# Side-chain substitutions in an antibody Fv designed against IscX

The target is the Fe-S assembly protein IscX from Planctomycetota: MTDTFHWLDVQRIAEELNDTHPDLDPLHVNFVDLKNMVMNLEGFEEQPGHPVNERILEAIQQHWIEERDG

The starting Fv is: VH: QVQLQQWGAGLLKPSETLSLTCAVYGGSISGDKLSWIRQPPGKGLEWIGEIYGNGITSYNPSLKSRVTMSVDTSKNQFSLKVSSVTAADTAVYFCARTNLIDADDTVWGKGTTVTVSS VL: QSVLTQPPSASGTPGQRVSISCSGSSSNIGSFAVWWYQQLPGTAPKLLIFYNKYRPSGVPDRFSGSKSGTSASLAISGLRSEDEADYYCAADEKDLVTWVFGTGTKVTVL

A model of the two together, with the target as the first chain:
């Protein structure tokens, strides 16, 4: 199954980050590191017209915090 | 400790442009989310918009056509302009700053009262 | 026009527990974390709760936040006279552009 996702799939990204970085504290991750971690996720592919920005990274962080808290 | 000071003209005529500035002391704004919020007399809070240290903006859709924000990292300041004001723009205007790494590090300015005459 | 609905007022006597609801939708509270602000009379708001339940340094643990589905709640236990203030919830919208405040709740200490 070829399952891909991109920058606007913030909940899916958060689930993948939580699974792949269980020992990181999402409350205190900087956005340069966050962007790099997302771009290294298996299945992540940027889409034309959906570039990353600070607003999207903040949304990913919020979802990741909620995923960690259960 | 981060502190905010804000200033700008408090009395405007209809159709003028509101211009407010907020200076941040005690920390660089390059890693921050910088916001403007207003509160009409006796009413609740209304988010106007935000700007990040890198210049990316998000504006309240109901105000977007009249709002411009800017950031000057060399002066550690950010500003708000609201064009074509009417009496409905009369409010106390607050600036606020949230650190993107430590979101609990959120500070508000003391507010600037803006009155648009009839 | 998105809005987070709060009761206009709540009251209690010193020592009681007061809860403030914040009702939203799947497009805001259902998707994003809730923030709470306290505004004492004549002052700017200050952050009280972030990311649903975390307290900034200096906020007493008698303030607590929670979220379930599309609703959030702020609870004040051991109510004190200095808690008399307006309280606002806030959250992002799913459009990834808009931030919305709740309608505000005035807490009165009797």

The site combines a helical stretch of the target, from E54 to D69, with a patch running from L27 to F31. The heavy chain meets target N30, F31 and the charged cluster of E54, R55 and E58. The light chain also reaches R55 and covers L27 and the stretch from A59 to D69.

Numbering is sequential along each chain, following no antibody scheme. All structures and changes in binding are computational predictions, unconfirmed by measurement.

## Heavy-chain K33→H + light-chain S31→Y

Predicted binding is sharply reduced relative to the start. Heavy-chain K33 forms a salt bridge with target E58, which a shorter, mostly neutral histidine would probably lose. Light-chain S31 has a backbone hydrogen bond with target H63. The variant cannot be placed reliably, and the two effects cannot be separated.

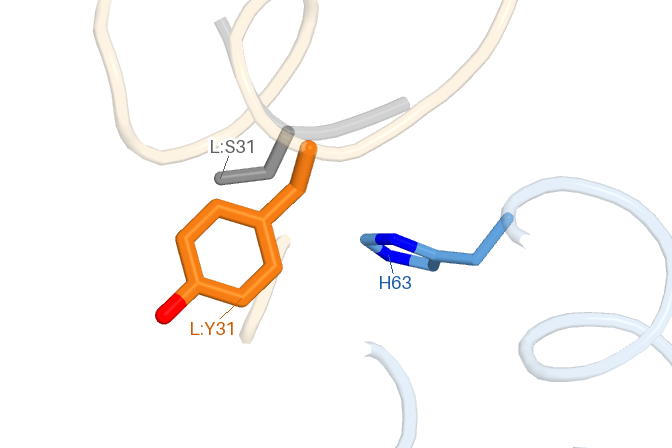
Light-chain S31→Y near target H63, overlaid on the earlier pose, with the old side chain gray, the new one orange and target residues blue. Here and below, any dashes link polar atoms that lie close in one sampled model; only those that persist from model to model count as bonds in the text.

## Heavy-chain Y52→K + light-chain W99→E

The modelled interaction gets weaker. Heavy-chain Y52 lies against target E54 and R55 and hydrogen-bonds to E58, while light-chain W99 only grazes R55. The new charges look complementary on paper but may not repay the loss of two rings; no dependable pose shows where they go.

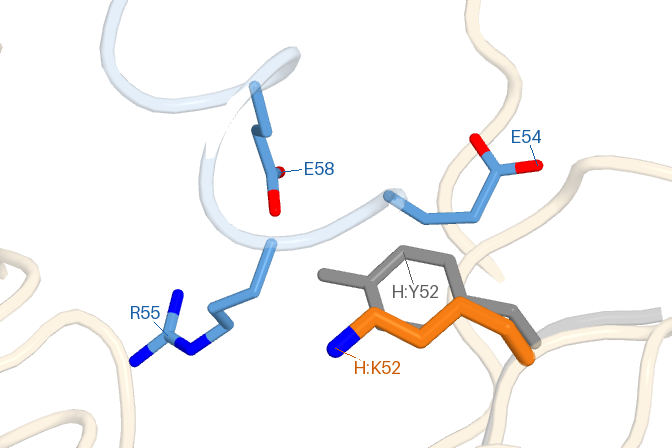
Heavy-chain Y52→K on the earlier pose, with target E54, R55 and E58.

## Heavy-chain Y52→S

This single substitution is computed to be unfavorable. Serine keeps a hydroxyl but is probably too short to reach target E58 or cover E54 and R55 as tyrosine does. Its own contacts are uncertain.

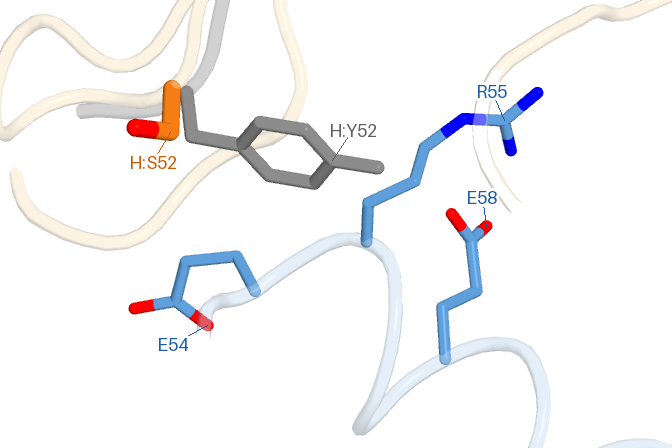
Heavy-chain Y52→S beside target E54, R55 and E58, in the earlier pose.

## Heavy-chain K33→H + light-chain D92→W

Predicted binding falls steeply. Light-chain D92 makes a salt bridge with target R55 and a hydrogen bond with Q62, and tryptophan offers bulk in place of that charge. The heavy-chain K33 bridge to target E58 is also at risk. Losing both ion pairs is a plausible cause, though the complex is poorly defined.

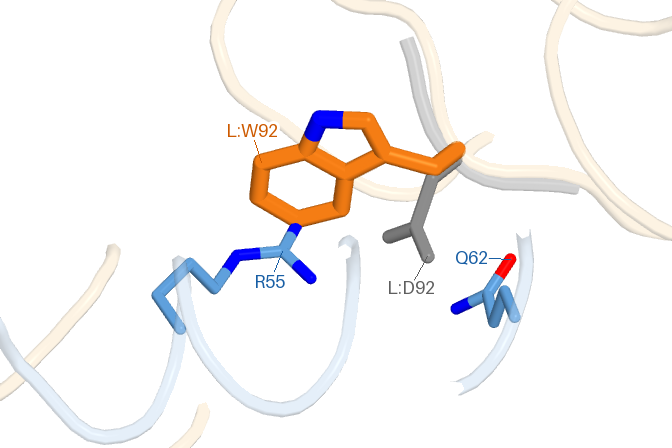
Light-chain D92→W superposed on the earlier pose, with target R55 and Q62.

## Heavy-chain N54→S + light-chain Y51→F

The modelled interaction gets much stronger, and this variant replaces the start as the best design so far. Heavy-chain S54 keeps the hydrogen bond to target E54, and light-chain F51 rests on target L27, Q62 and I65 just as tyrosine does.

The gains appear elsewhere: heavy-chain D102 now sits against target H28, and light-chain F32 against Q62. Trimming the two side chains may let the surfaces settle closer, but neither substitution can be credited alone.

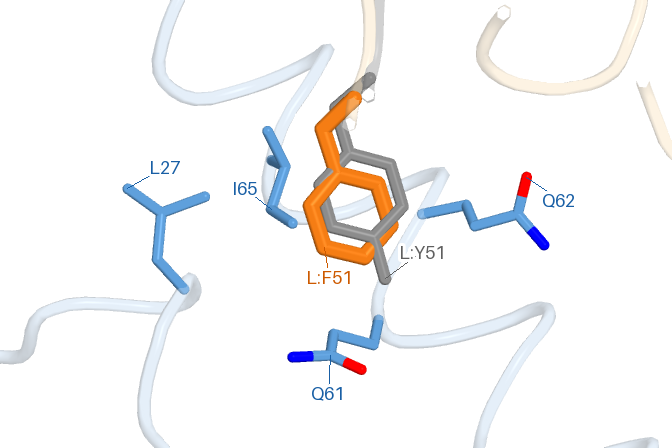
Light-chain Y51→F among target L27, Q61, Q62 and I65.

## Light-chain L96→D

Compared with that new design, predicted binding is greatly reduced. Light-chain L96 engages target R55 through a backbone hydrogen bond, which aspartate could in principle keep. That contact does not explain the loss, and the variant has no reliable pose.

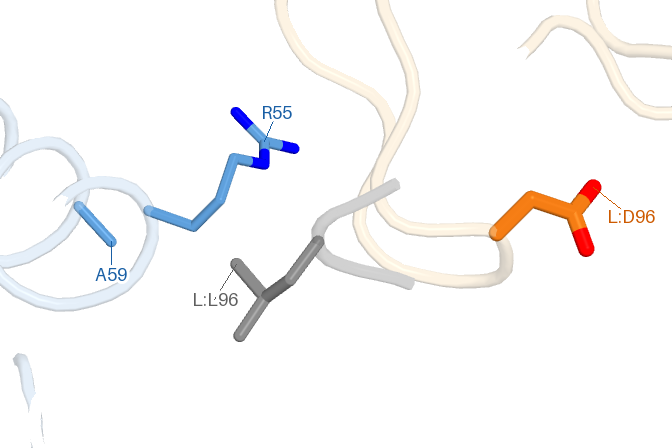
Light-chain L96→D on the earlier pose, near target R55 and A59.

## Heavy-chain L100→S + heavy-chain I101→V

Shortening both CDR-H3 residues is computed to be unfavorable. Heavy-chain L100 contacts target F31, E54 and E58, whereas serine merely brushes V29. Valine fits against target N30, but heavy-chain K33 and D102 lose their packing on target E58 and H28, respectively. Leucine's bulk may help seat this whole region.

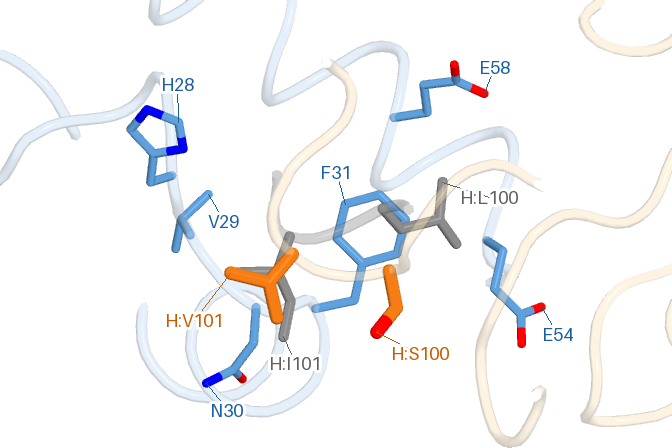
Heavy-chain L100→S + I101→V with target H28 to F31, E54 and E58.

## Heavy-chain Y52→L + heavy-chain S58→D

Here the modelled interaction becomes far weaker. Leucine cannot supply tyrosine's hydrogen bond to target E58. Heavy-chain S58 hardly reaches target R55, and any attraction from an aspartate there seems insufficient to compensate. The new geometry remains unresolved.

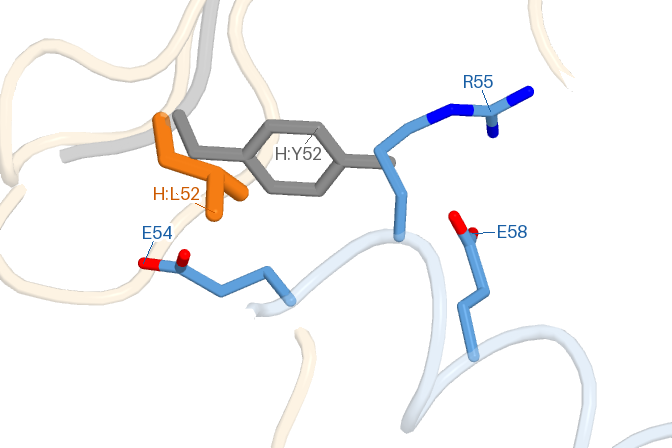
Heavy-chain Y52→L overlaid on the earlier pose, beside target E54, R55 and E58.

## Light-chain F32→S + light-chain F51→S

A large drop in predicted binding follows. Light-chain F32 covers target A59, Q62 and H63, and its partner F51 covers target L27, Q62 and I65. Two small polar groups probably leave much of that surface bare, although the variant cannot be positioned with confidence.

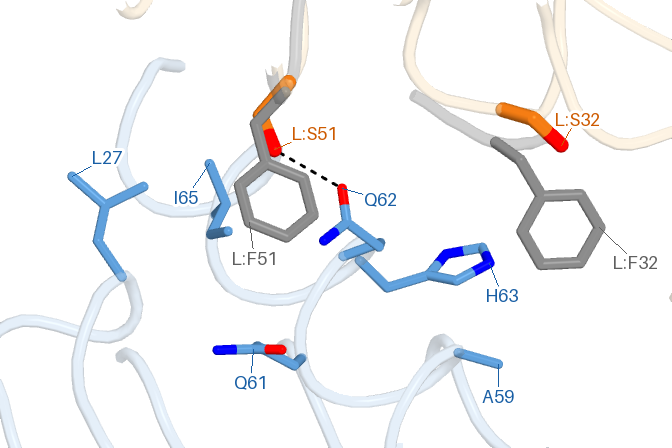
Light-chain F32→S + F51→S with target L27, A59, Q61, Q62, H63 and I65.

## Light-chain F51→H

Histidine weakens the modelled interaction. It touches the same target residues, L27, Q62 and I65, so the contacts alone give no reason. A more polar ring is presumably a poorer match for leucine and isoleucine.

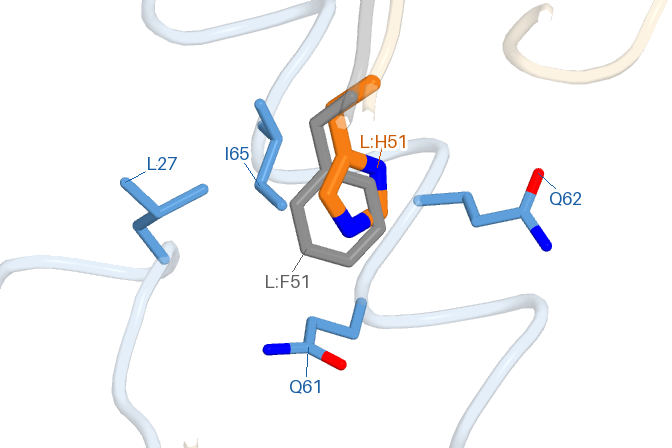
Light-chain F51→H facing target L27, Q61, Q62 and I65.

## Heavy-chain I101→Q + light-chain S31→I

Together these reduce predicted binding. Heavy-chain I101 only skims target L27 to N30, while glutamine lies against N30 and hydrogen-bonds to it. Light-chain I31 retains the backbone bond with target H63. The contacts do not account for the decline, which could come from either substitution.

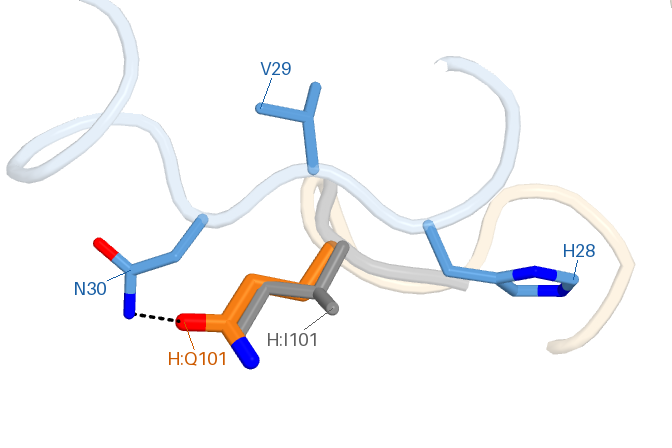
Heavy-chain I101→Q beside target H28, V29 and N30.

## Heavy-chain I101→D

Predicted binding is improved, making this the best design so far. In place of isoleucine's glancing contacts, aspartate packs against target N30 and hydrogen-bonds to both N30 and the F31 backbone. Glutamine lacks that second bond. The short carboxylate appears well placed to accept a backbone NH where the target's loop enters a helix.

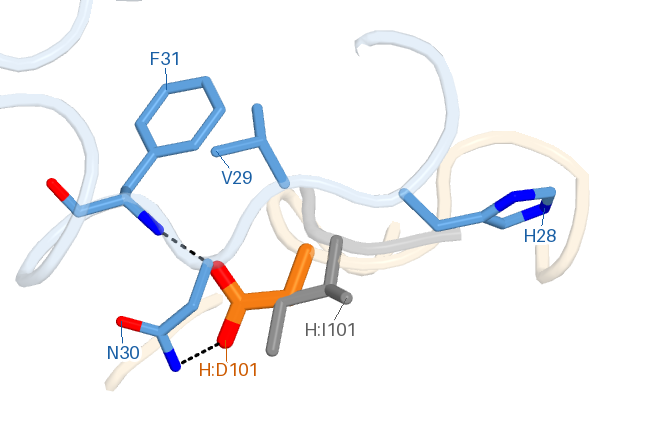
Heavy-chain I101→D with target H28, V29, N30 and F31.

## Heavy-chain Y52→N + heavy-chain L100→Y

This pair is computed to be strongly unfavorable. Heavy-chain Y100 keeps leucine's contacts with target F31, E54 and E58. Asparagine, however, trades the Y52 ring's packing and its bond to target E58 for a hydrogen bond to E54, and heavy-chain S54 loses its own bond to that glutamate.

Light-chain F50 gains contact with target L27, apparently not enough. The missing heavy-chain Y52 is the likelier cause, though it is not isolated here.

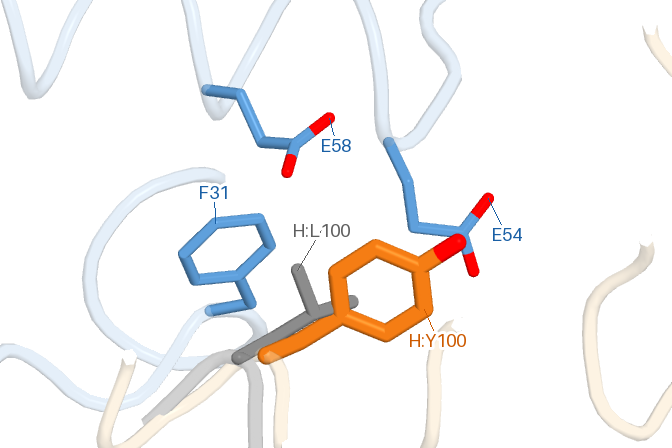
Heavy-chain L100→Y against target F31, E54 and E58.

## Heavy-chain D102→N + light-chain S31→T

Predicted binding is essentially unchanged, and neither substitution is kept. In the best design so far, heavy-chain D102 only grazes target H28, and light-chain S31 is similarly marginal at target H63 and E66. Their replacements stay peripheral, which may be why these conservative changes are tolerated.

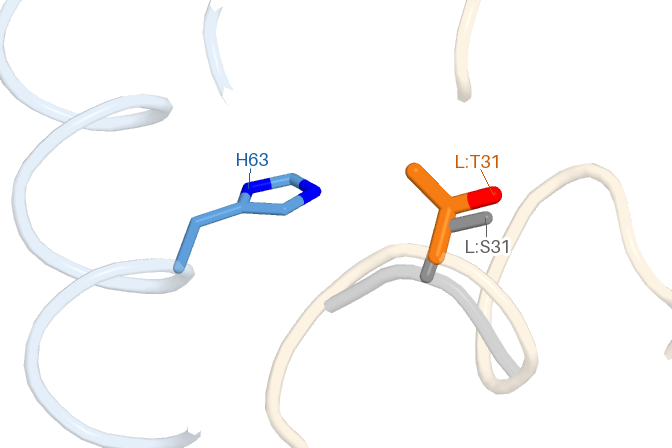
Light-chain S31→T near target H63.

## Heavy-chain E50→D + heavy-chain I56→N

The modelled interaction gets stronger, and both substitutions join the best design so far. Beforehand, heavy-chain E50 sits near the like charge of target E58 and no longer has its initial salt bridge with R55. The shorter aspartate makes that bridge and avoids the close approach. Heavy-chain N56 exchanges isoleucine's packing on target N53 for a hydrogen bond to E54.

Nearby, heavy-chain K33 comes close to the positive target R55, and heavy-chain Y52 stops packing on that arginine. Light-chain F50 gains contact with target L27. Better polar pairing plausibly outweighs the costs, but each substitution's share is unknown.

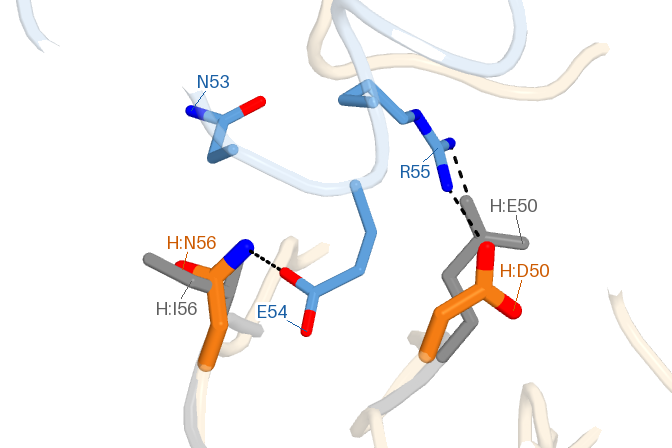
Heavy-chain E50→D + I56→N with target N53, E54 and R55.

## Heavy-chain Y52→R + light-chain A33→D

Predicted binding is much reduced. Heavy-chain Y52 rests on target E54 and E58 and hydrogen-bonds to R55 and E58. Light-chain A33 fits against target Q62, with a backbone hydrogen bond. Arginine might repel R55 and aspartate might crowd Q62, but without a trustworthy pose both ideas are tentative.

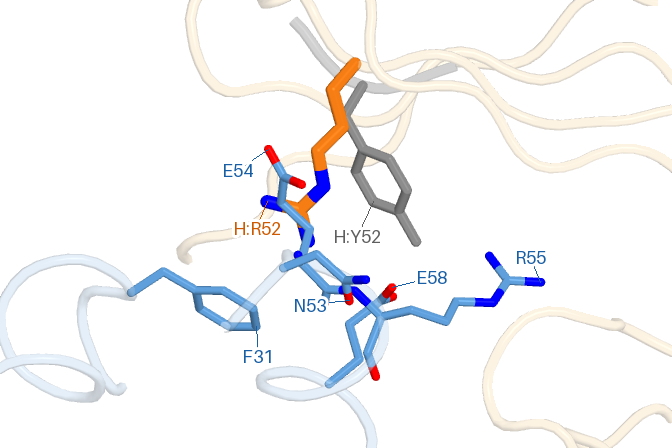
Heavy-chain Y52→R on the earlier pose, among target F31, N53, E54, R55 and E58.

## The final design and what IscX wants

The best design overall carries heavy-chain E50→D + N54→S + I56→N + I101→D and light-chain Y51→F. Its predicted binding is greatly improved over the start, and its interface is modelled with confidence.

Final sequence: VH: QVQLQQWGAGLLKPSETLSLTCAVYGGSISGDKLSWIRQPPGKGLEWIGDIYGSGNTSYNPSLKSRVTMSVDTSKNQFSLKVSSVTAADTAVYFCARTNLDDADDTVWGKGTTVTVSS VL: QSVLTQPPSASGTPGQRVSISCSGSSSNIGSFAVWWYQQLPGTAPKLLIFFNKYRPSGVPDRFSGSKSGTSASLAISGLRSEDEADYYCAADEKDLVTWVFGTGTKVTVL

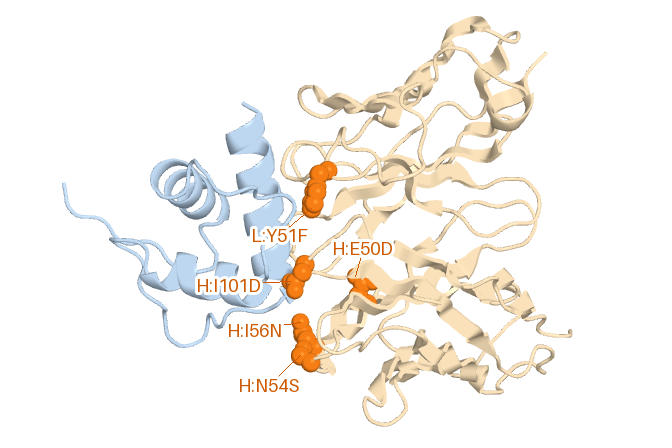
The final complex, with the target pale blue, the binder pale orange and side chains that differ from the start as orange spheres.

Around target E54, R55 and E58, the predictions favor precisely placed charges: heavy-chain K33 for E58, and heavy-chain D50 and light-chain D92 for R55. The small polar heavy-chain S54 and N56 serve target E54. Heavy-chain Y52 spans the cluster, and every variant replacing it has weaker predicted binding. At target N30 and F31, the preference is for a short acceptor, heavy-chain D101, beside the hydrophobic L100.

On the light chain, the models favor phenylalanines at 32 and 51, which together cover target L27 and the helix from A59 to I65. Light-chain N52 and K67 pair with target E66, and light-chain K53 and Y54 with D69, although no variant tests them.

The predictions argue against shrinking the aromatic residues, making light-chain 51 more polar or removing salt-bridge partners. They also caution against adding a charge merely because an opposite one is nearby, as with aspartate at light-chain 96.